# Fitting a helical minibinder to a Paracoccus UPF0102 protein

A surface made of helices, strands and loops poses a mixed chemical problem. Its greasy side chains favor burial, but any polar group covered along with them loses its water and needs a new partner. Here a 93-residue minibinder faces that problem on the UPF0102 protein JJJ17_04145 from Paracoccus, possibly just one domain of it. All structures and outcomes below are computed, and none has been tested at the bench.

Target sequence: MVAVQELLQLDFGQARKVCPPPIDRARQERGRLAYLSGQFAEDSVARFLQQSGLTVIERRWRGAAGEIDMICRAGSCVVFVEVKRAATHAEAALRLSAAQQGRICLAAQEYCGRLPGGQSTEMRFDLLTVDALGRIEHLENAFGGAFC

Starting binder: FRFAFRAFEKKARYVLRSLRALSPSMSDEFREKVQRLERAFRQFRRSFRELRRESGGDGDGDEQRRQLLERYRFAFRLLYREIQAALRRELQQ

This is the structural model for those sequences.
């Protein structure tokens, strides 16, 4: 019992600032249905990102190197979002392979090459996870290293 | 990041050892959540070793290691919250 109290007080620190939206039973059930249907999952993700203050610019944008799930804007920064679905958020977060990261980075460079700022465009690569209940978590600046 | 990796690894080892000690007296749900945390820790160690081998020690390699650590810290925080919720529920019973 004493060790249990310590375990209840421990955390793994701040990995990112997470401001989850208020939980709503109707929203939670819609999220679960969206997980089972890929089309509804995409709409739920877009709504989540908009509620988080991002402007959604493109969905399923296809470049020569690969497809980007969502392209958003946060002020002057272009935010490339990879969406991962699994039974749990942790499993989803761990499905981001190095090969996939590379393909997304190349596609992002292609996209930004079309913009007025070109390769000088500020970029950010975010991870968005969806669990079996359709609940969404957001990890900003999750990959992309030295920006490809 | 000289302390961040070692601090995370030490805390994760302590937590996992403590949770395993509790698992025999807990529900199957609790034990499954602990197993998920164990798998994530093993995957973290494997991924970090591979990343260190491939990227060397330049500034880009340091950012990649930081991003890897942050993804696993994120996953651990979420998994651990679920374990803590399960602990609280079982203590109420």
């Amino acid at each position: 019992m004493v060790a249990v109290q310590e375990l209840l007080q421990l955390d793994f620190g701040q990995a990112r600032k997470v401001c989850p939206p208020p939980i709503d039973r109707a929203r939670q059930e819609r999220g679960r249905l969206a997980y089972l249907s890929g089309q509804f999952a995409e709409d739920s993700v877009a709504r989540f990102l908009q509620q988080s203050g991002l402007t959604v610019i493109e969905r399923r944008w296809r470049g020569a190197a690969g497809e980007i799930d969502m392209i958003c804007r946060a002020g002057s920064c272009v935010v490339f979002v990879e969406v991962k679905r699994a039974a749990t958020h942790a499993e989803a977060a761990l499905r981001l392979s190095a090969a996939q990261q590379g393909r997304i980075c190349l596609a992002a460079q292609e996209y930004c090459g079309r913009l007025p700022g070109g390769q000088s465009t500020e970029m950010r690569f975010d991870l968005l996870t969806v669990d079996a209940l359709g609940r969404i978590e957001h990890l900003e600046n999750a990959f992309g290293g030295a920006f490809c | 990041f000289r302390f961040a990796f070692r601090a995370f690894e030490k805390k994760a080892r302590y937590v996992l050892r403590s949770l395993r000690a509790l698992s025999p007296s807990m529900s199957d749900e609790f034990r499954e959540k602990v197993q998920r945390l164990e798998r994530a820790f093993r995957q973290f160690r494997r991924s970090f070793r591979e990343l260190r081998r491939e990227s060397g020690g330049d500034g880009d390699g340091d950012e990649q290691r930081r991003q890897l650590l942050e993804r696993y810290r994120f996953a651990f925080r979420l998994l651990y919250r679920e374990i803590q919720a399960a602990l609280r529920r079982e203590l109420q019973q």

Each mutant is built on the running best and compared with it. Swaps always refer to binder residues.

## Y72K

Y72K, in helix 3, is computed to be favorable and becomes the running best. The starting design has no reliable placement on the target, whereas this mutant does. K72 itself makes no lasting target contact, so the contacts do not explain the gain.

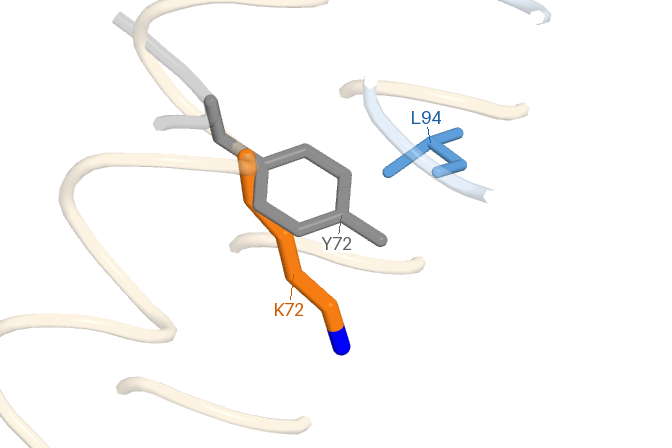
Y72K and target L94, with the old side chain in gray, the new one in orange and target residues in blue. Dashes in these pictures mark polar contacts in a single prediction; the text counts only contacts that most of the models share.

## F74M

The F74M mutant is computed to be strongly unfavorable. In helix 3, F74 rests against target A93, E137, H138 and L139; with methionine, the binder's placement becomes uncertain. A flexible chain may be a poor substitute for the flat ring in this arrangement.

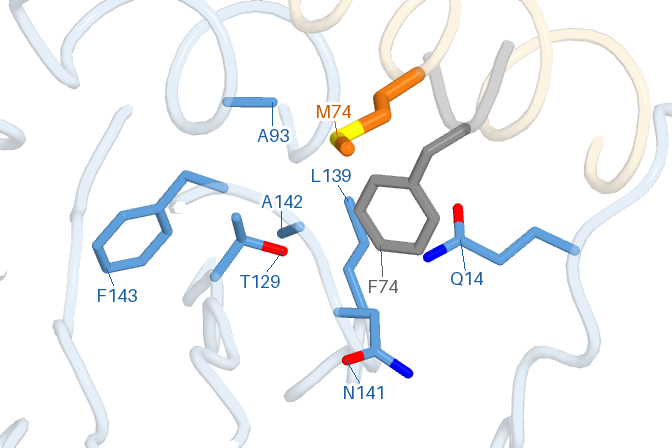
F74M with target residues including A93, T129 and L139.

## R66G

R66G is computed to be unfavorable. Although R66 in helix 3 only grazes target N141, the mutant has no dependable docking. So slight a contact hardly accounts for that.

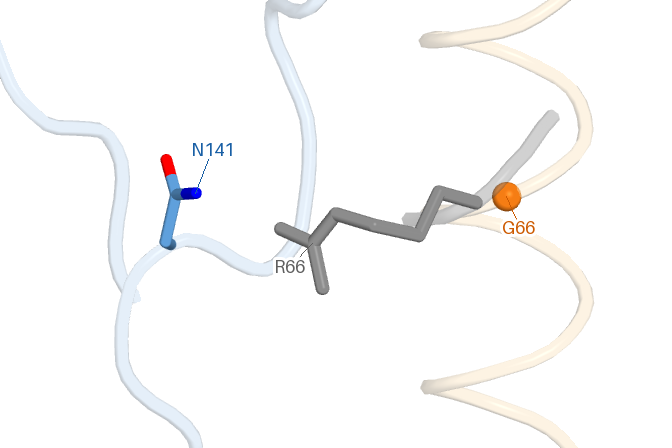
R66G and target N141.

## S18L/Y80W/Q84E

Together, S18L/Y80W/Q84E are computed to be strongly unfavorable, leaving the complex poorly defined. S18 in helix 1 lies against target L7. In helix 3, Y80 covers target L10 and F12 and hydrogen-bonds to the L7 backbone, while Q84 bonds to the backbone of target L7, L8 and L10. Glutamate cannot donate hydrogen bonds as glutamine does, which makes Q84E a suspect, but no swap is isolated.

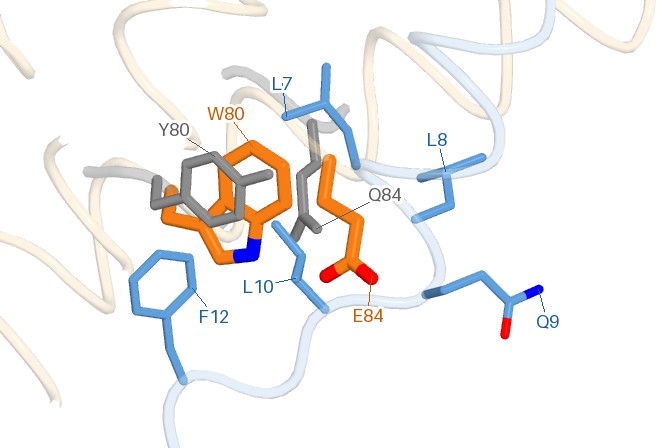
Y80W and Q84E with target L7, L8, L10 and F12.

## V15A/F74A

V15A/F74A is also computed to be strongly unfavorable, with no settled binding mode. The pair trims two hydrophobic contacts at once: V15 in helix 1 against target L7 and F12, and F74 against the patch around target A93 and L139. Their shares of the loss cannot be separated.

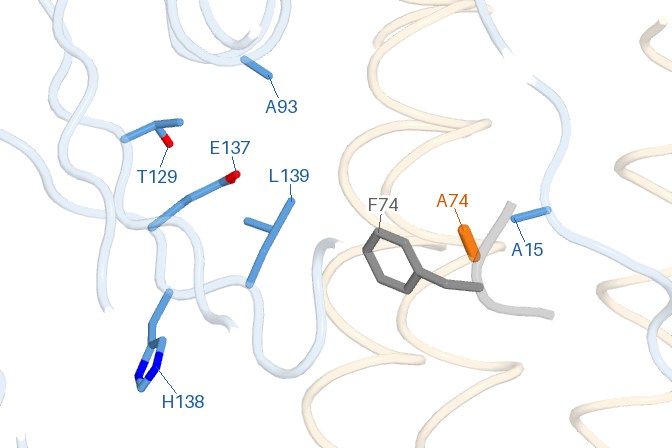
F74A with target A93, E137, H138 and L139.

## A12Q

For A12Q, the computed result is strongly unfavorable. Binder A12, in helix 1, just brushes target F12, and the mutant cannot be placed reliably. A longer, polar side chain may fit badly so near that ring.

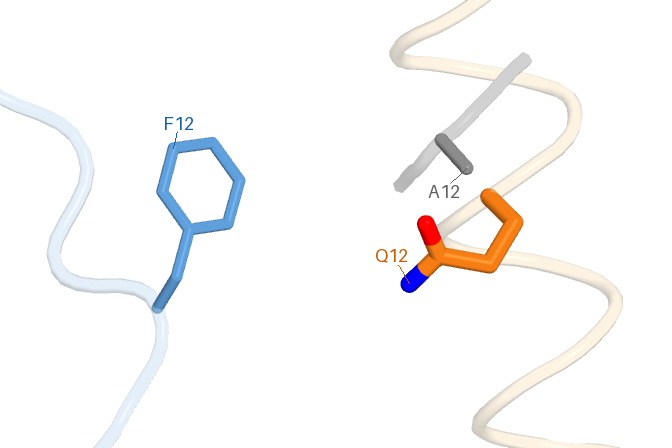
A12Q and target F12.

## Q67M/L91A

Q67M/L91A is computed to be strongly unfavorable, and its docking is uncertain. Q67 in helix 3 hydrogen-bonds to target N141 and the backbone of target F143, G144 and G145, which methionine's side chain cannot reproduce. L91, later in that helix, scarcely reaches target V4. The lost polar network is the likelier cause, though this is an inference.

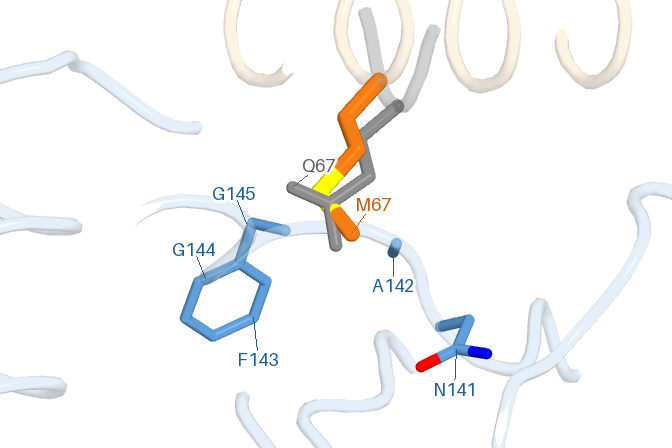
Q67M beside the target loop from N141 to G145.

## D62F/R77I/Y80W

The helix 3 triple D62F/R77I/Y80W is computed to be favorable, and all three swaps carry forward. I77 lies against target F12 and Q14, where arginine met F12 and G13. W80 adds target L7 to the L10 and F12 packing of tyrosine, and its hydrogen bond goes to the backbone of target L10 instead of L7. Position 62 makes no steady contact before or after.

Binder Y14 and V15 also gain contact with target L10, although V15 leaves target L7 and two hydrogen bonds to the target's tail disappear. Better hydrophobic coverage plausibly helps, but the credit belongs to the set.

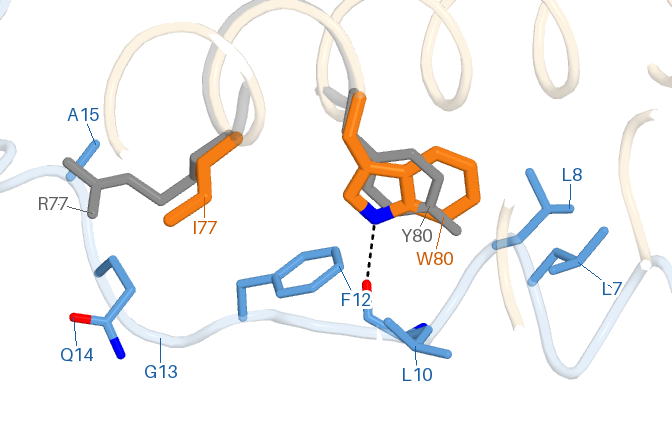
Y80W and R77I with target L7, L10, F12 and Q14.

## R71Q

On its own, R71Q is computed to be strongly unfavorable. R71 in helix 3 hydrogen-bonds to the backbone of target A142, and the mutant loses any clear placement. Glutamine may be too short to keep that bond in this arrangement.

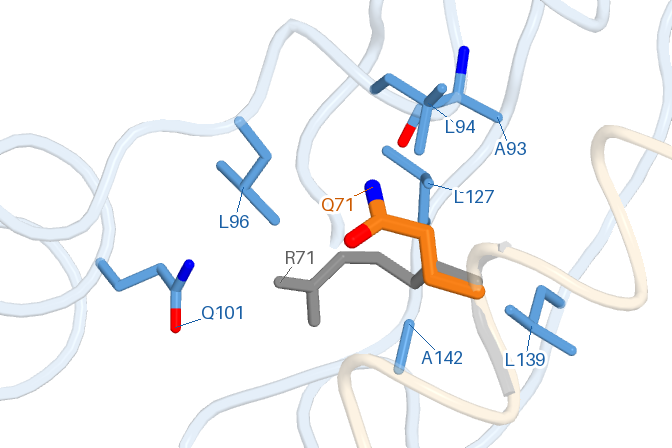
R71Q overlaid on the earlier pose, with target L94, L96 and A142.

## Q67M/E70Q

Q67M/E70Q is computed to be strongly unfavorable, although it still docks. M67 lies along target F143, G144 and G145 without glutamine's hydrogen bonds to the backbone of target N141, F143 and G145. One turn along, E70 packs against target L139, whereas Q70 only skims target N141. Either loss could matter.

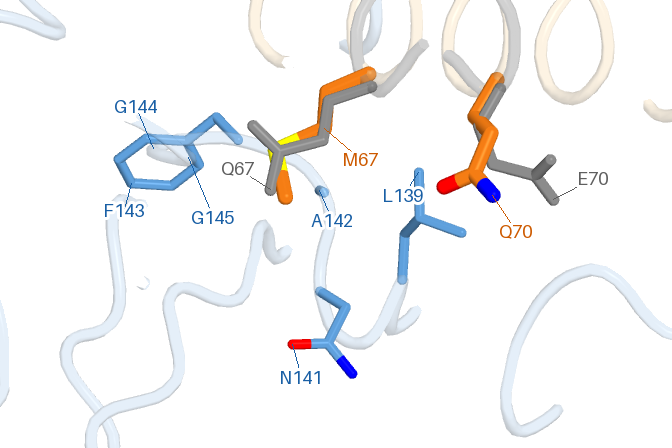
Q67M and E70Q with target L139 and the loop from N141 to G145.

## S18L/E63R

The computed outcome of S18L/E63R is strongly unfavorable, with no trustworthy placement. S18 sits against target L7, and E63 in helix 3 against target G145. Both mutants containing S18L fare badly, hinting that leucine crowds its site, but neither tests it alone.

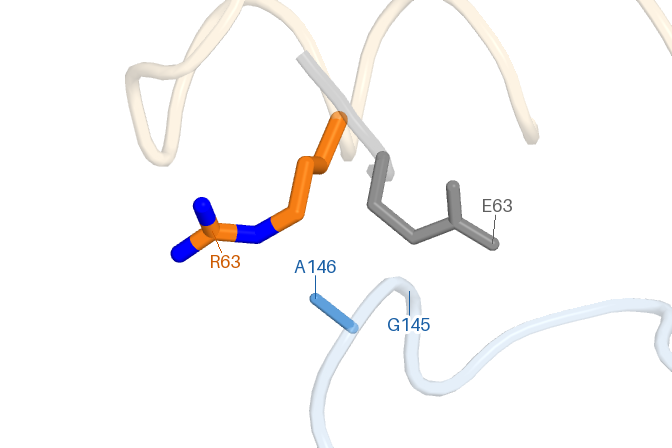
E63R with target G145 and A146.

## R71Q/F74A

Combined, R71Q/F74A is computed to be strongly favorable and becomes the running best. The binder shifts on the target. Q71 gives up arginine's bond to target A142, instead packing against target L94 and hydrogen-bonding to the backbone of L94 and L96. A74 only lightly meets target A93, L127 and L139, where the ring pressed on target A15, A93, E137 and L139. Binder Q67 moves from target A142 and F143 to A98 and Q101.

R71Q alone is unfavorable in this same background, so its value depends on F74A. Removing the ring probably makes room for a pose in which glutamine reaches new backbone partners.

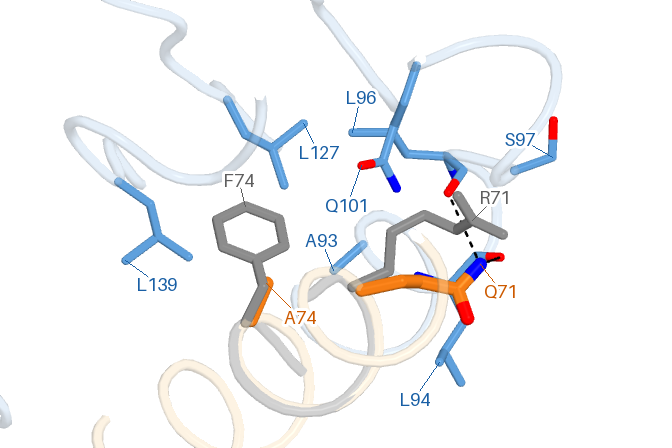
R71Q and F74A, old and new binders overlaid, with target A93, L94, L96 and L139.

## L78I

Though chemically modest, L78I is computed to be strongly unfavorable. L78 in helix 3 nestles among target H89, A90, E137 and L139, and the mutant has no well-defined docking. Isoleucine has the same volume but branches nearer the backbone, suggesting that shape matters here.

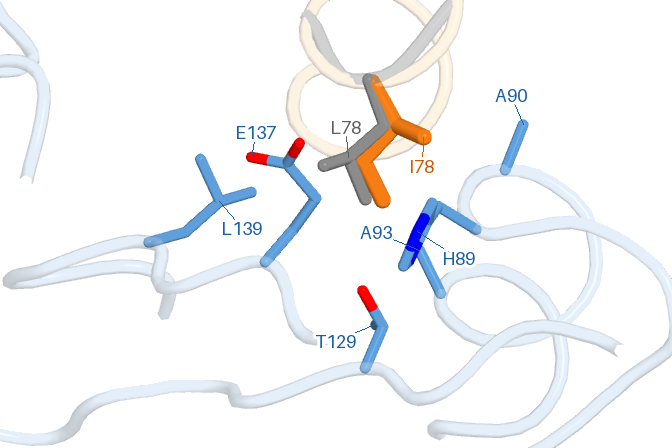
L78I overlaid on the earlier pose, with target H89, A90, E137 and L139.

## R66G/L91A

R66G/L91A is computed to be favorable, and both swaps are kept. R66 brushes target G144, G145, A146 and C148, while G66 brushes F147. A91 gives up leucine's contact with target V4. Elsewhere, binder F1 gains target A146, binder E70 bonds to the target G144 backbone, and binder L87 trades target L8 for L7.

Losing the arginine may let the target's tail settle closer. Since R66G alone is unfavorable before the shift in pose, any benefit seems to depend on that pose or on L91A.

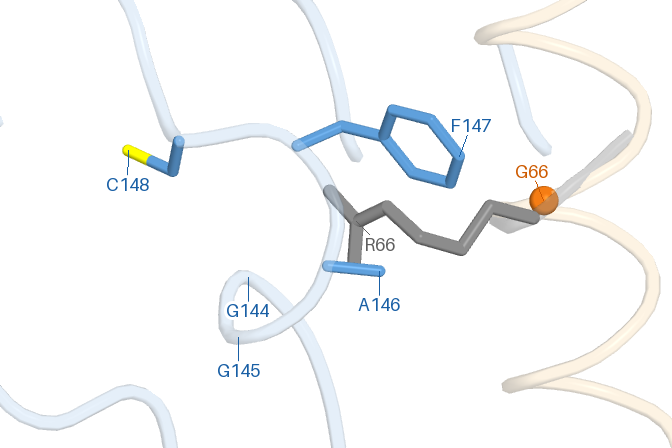
R66G beside the target tail from G144 to C148.

## E63Y/L78G

E63Y/L78G is computed to be strongly unfavorable, and the placement becomes unreliable. E63 has only a glancing contact with target F147, whereas glycine at 78 removes all side-chain packing against target H89, A90, E137 and L139. Given the L78I result, L78G is the likelier cause, though tyrosine may contribute.

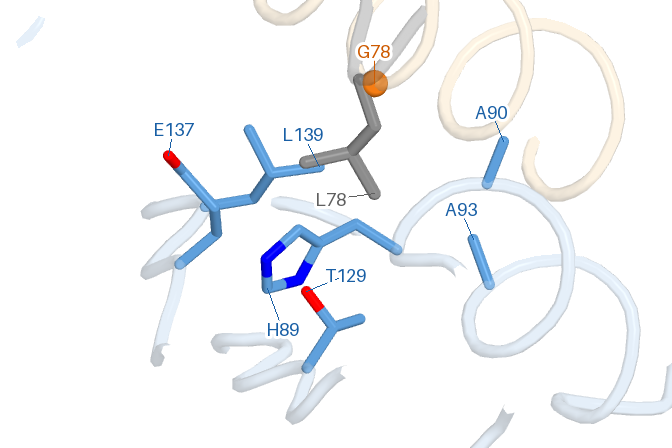
L78G overlaid on the earlier pose, with target H89, A90, E137 and L139.

## R73L/R88A

The helix 3 pair R73L/R88A is computed to be strongly unfavorable, with no clear binding mode. R73 lightly touches target N141 and A142, and R88 lies against target L8. Lost packing or the removal of two positive charges could be responsible; the contacts do not settle which.

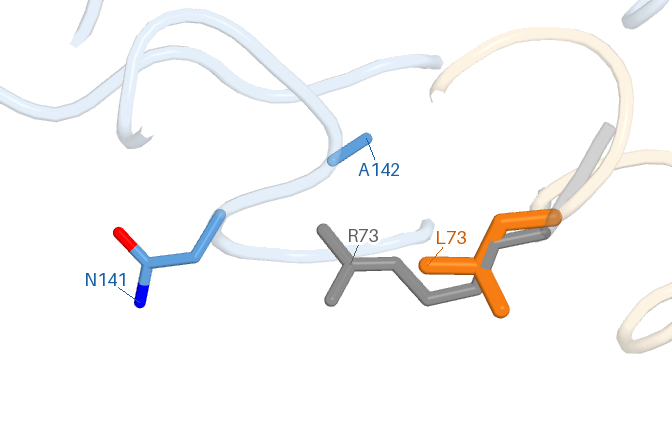
R73L overlaid on the earlier pose, with target N141 and A142.

## E63R

By itself, E63R is computed to be favorable and is carried forward. Arginine packs against target F147, which glutamate only grazed, and its long chain and positive charge generally suit an aromatic ring. Binder L51 and E70 also close on target F147, and binder Q67 bonds to its backbone, while binder K11 loses a bond to the target D11 backbone. The earlier loss with S18L/E63R may therefore reflect S18L or the older pose.

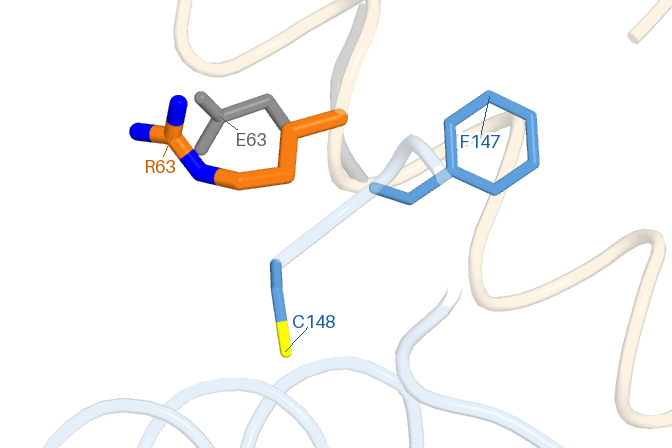
E63R with target F147 and C148.

## The overall best design

The overall best carries D62F/E63R/R66G/R71Q/Y72K/F74A/R77I/Y80W/L91A. It is computed to be far more favorable than the start, with a confidently predicted interface.

Final binder: FRFAFRAFEKKARYVLRSLRALSPSMSDEFREKVQRLERAFRQFRRSFRELRRESGGDGDGFRQRGQLLEQKRAAFILLWREIQAALRREAQQ

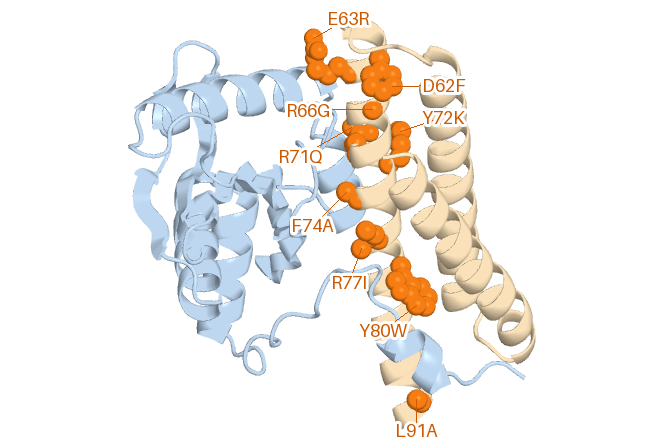
The final complex, with the target in pale blue, the binder in pale orange and side chains that differ from the start as orange spheres.

## What this target wants from a binder

The predictions favor hydrophobic cover at both ends of the target chain. Binder V15, I77 and W80 gather around target F12, helped by a small A12, while binder F1, F5, L51, F62, R63 and E70 surround target F147. In the middle, they favor leucine at binder position 78, against target H89, A90, E137 and L139, near the salt bridge from binder R81 to target E137.

Exposed target backbone appears to want glutamines, at binder positions 67, 71 and 84, with Q71 favored only alongside the small A74. The predictions argue against glutamine at 12 and isoleucine at 78. Less certainly, because these come only in combinations, they disfavor methionine at 67, glutamate at 84, leucine at 18, glycine at 78 and removing both R73 and R88. Above all, they favor judging each swap with its neighbors, since the same side chain can fare differently once the pose moves.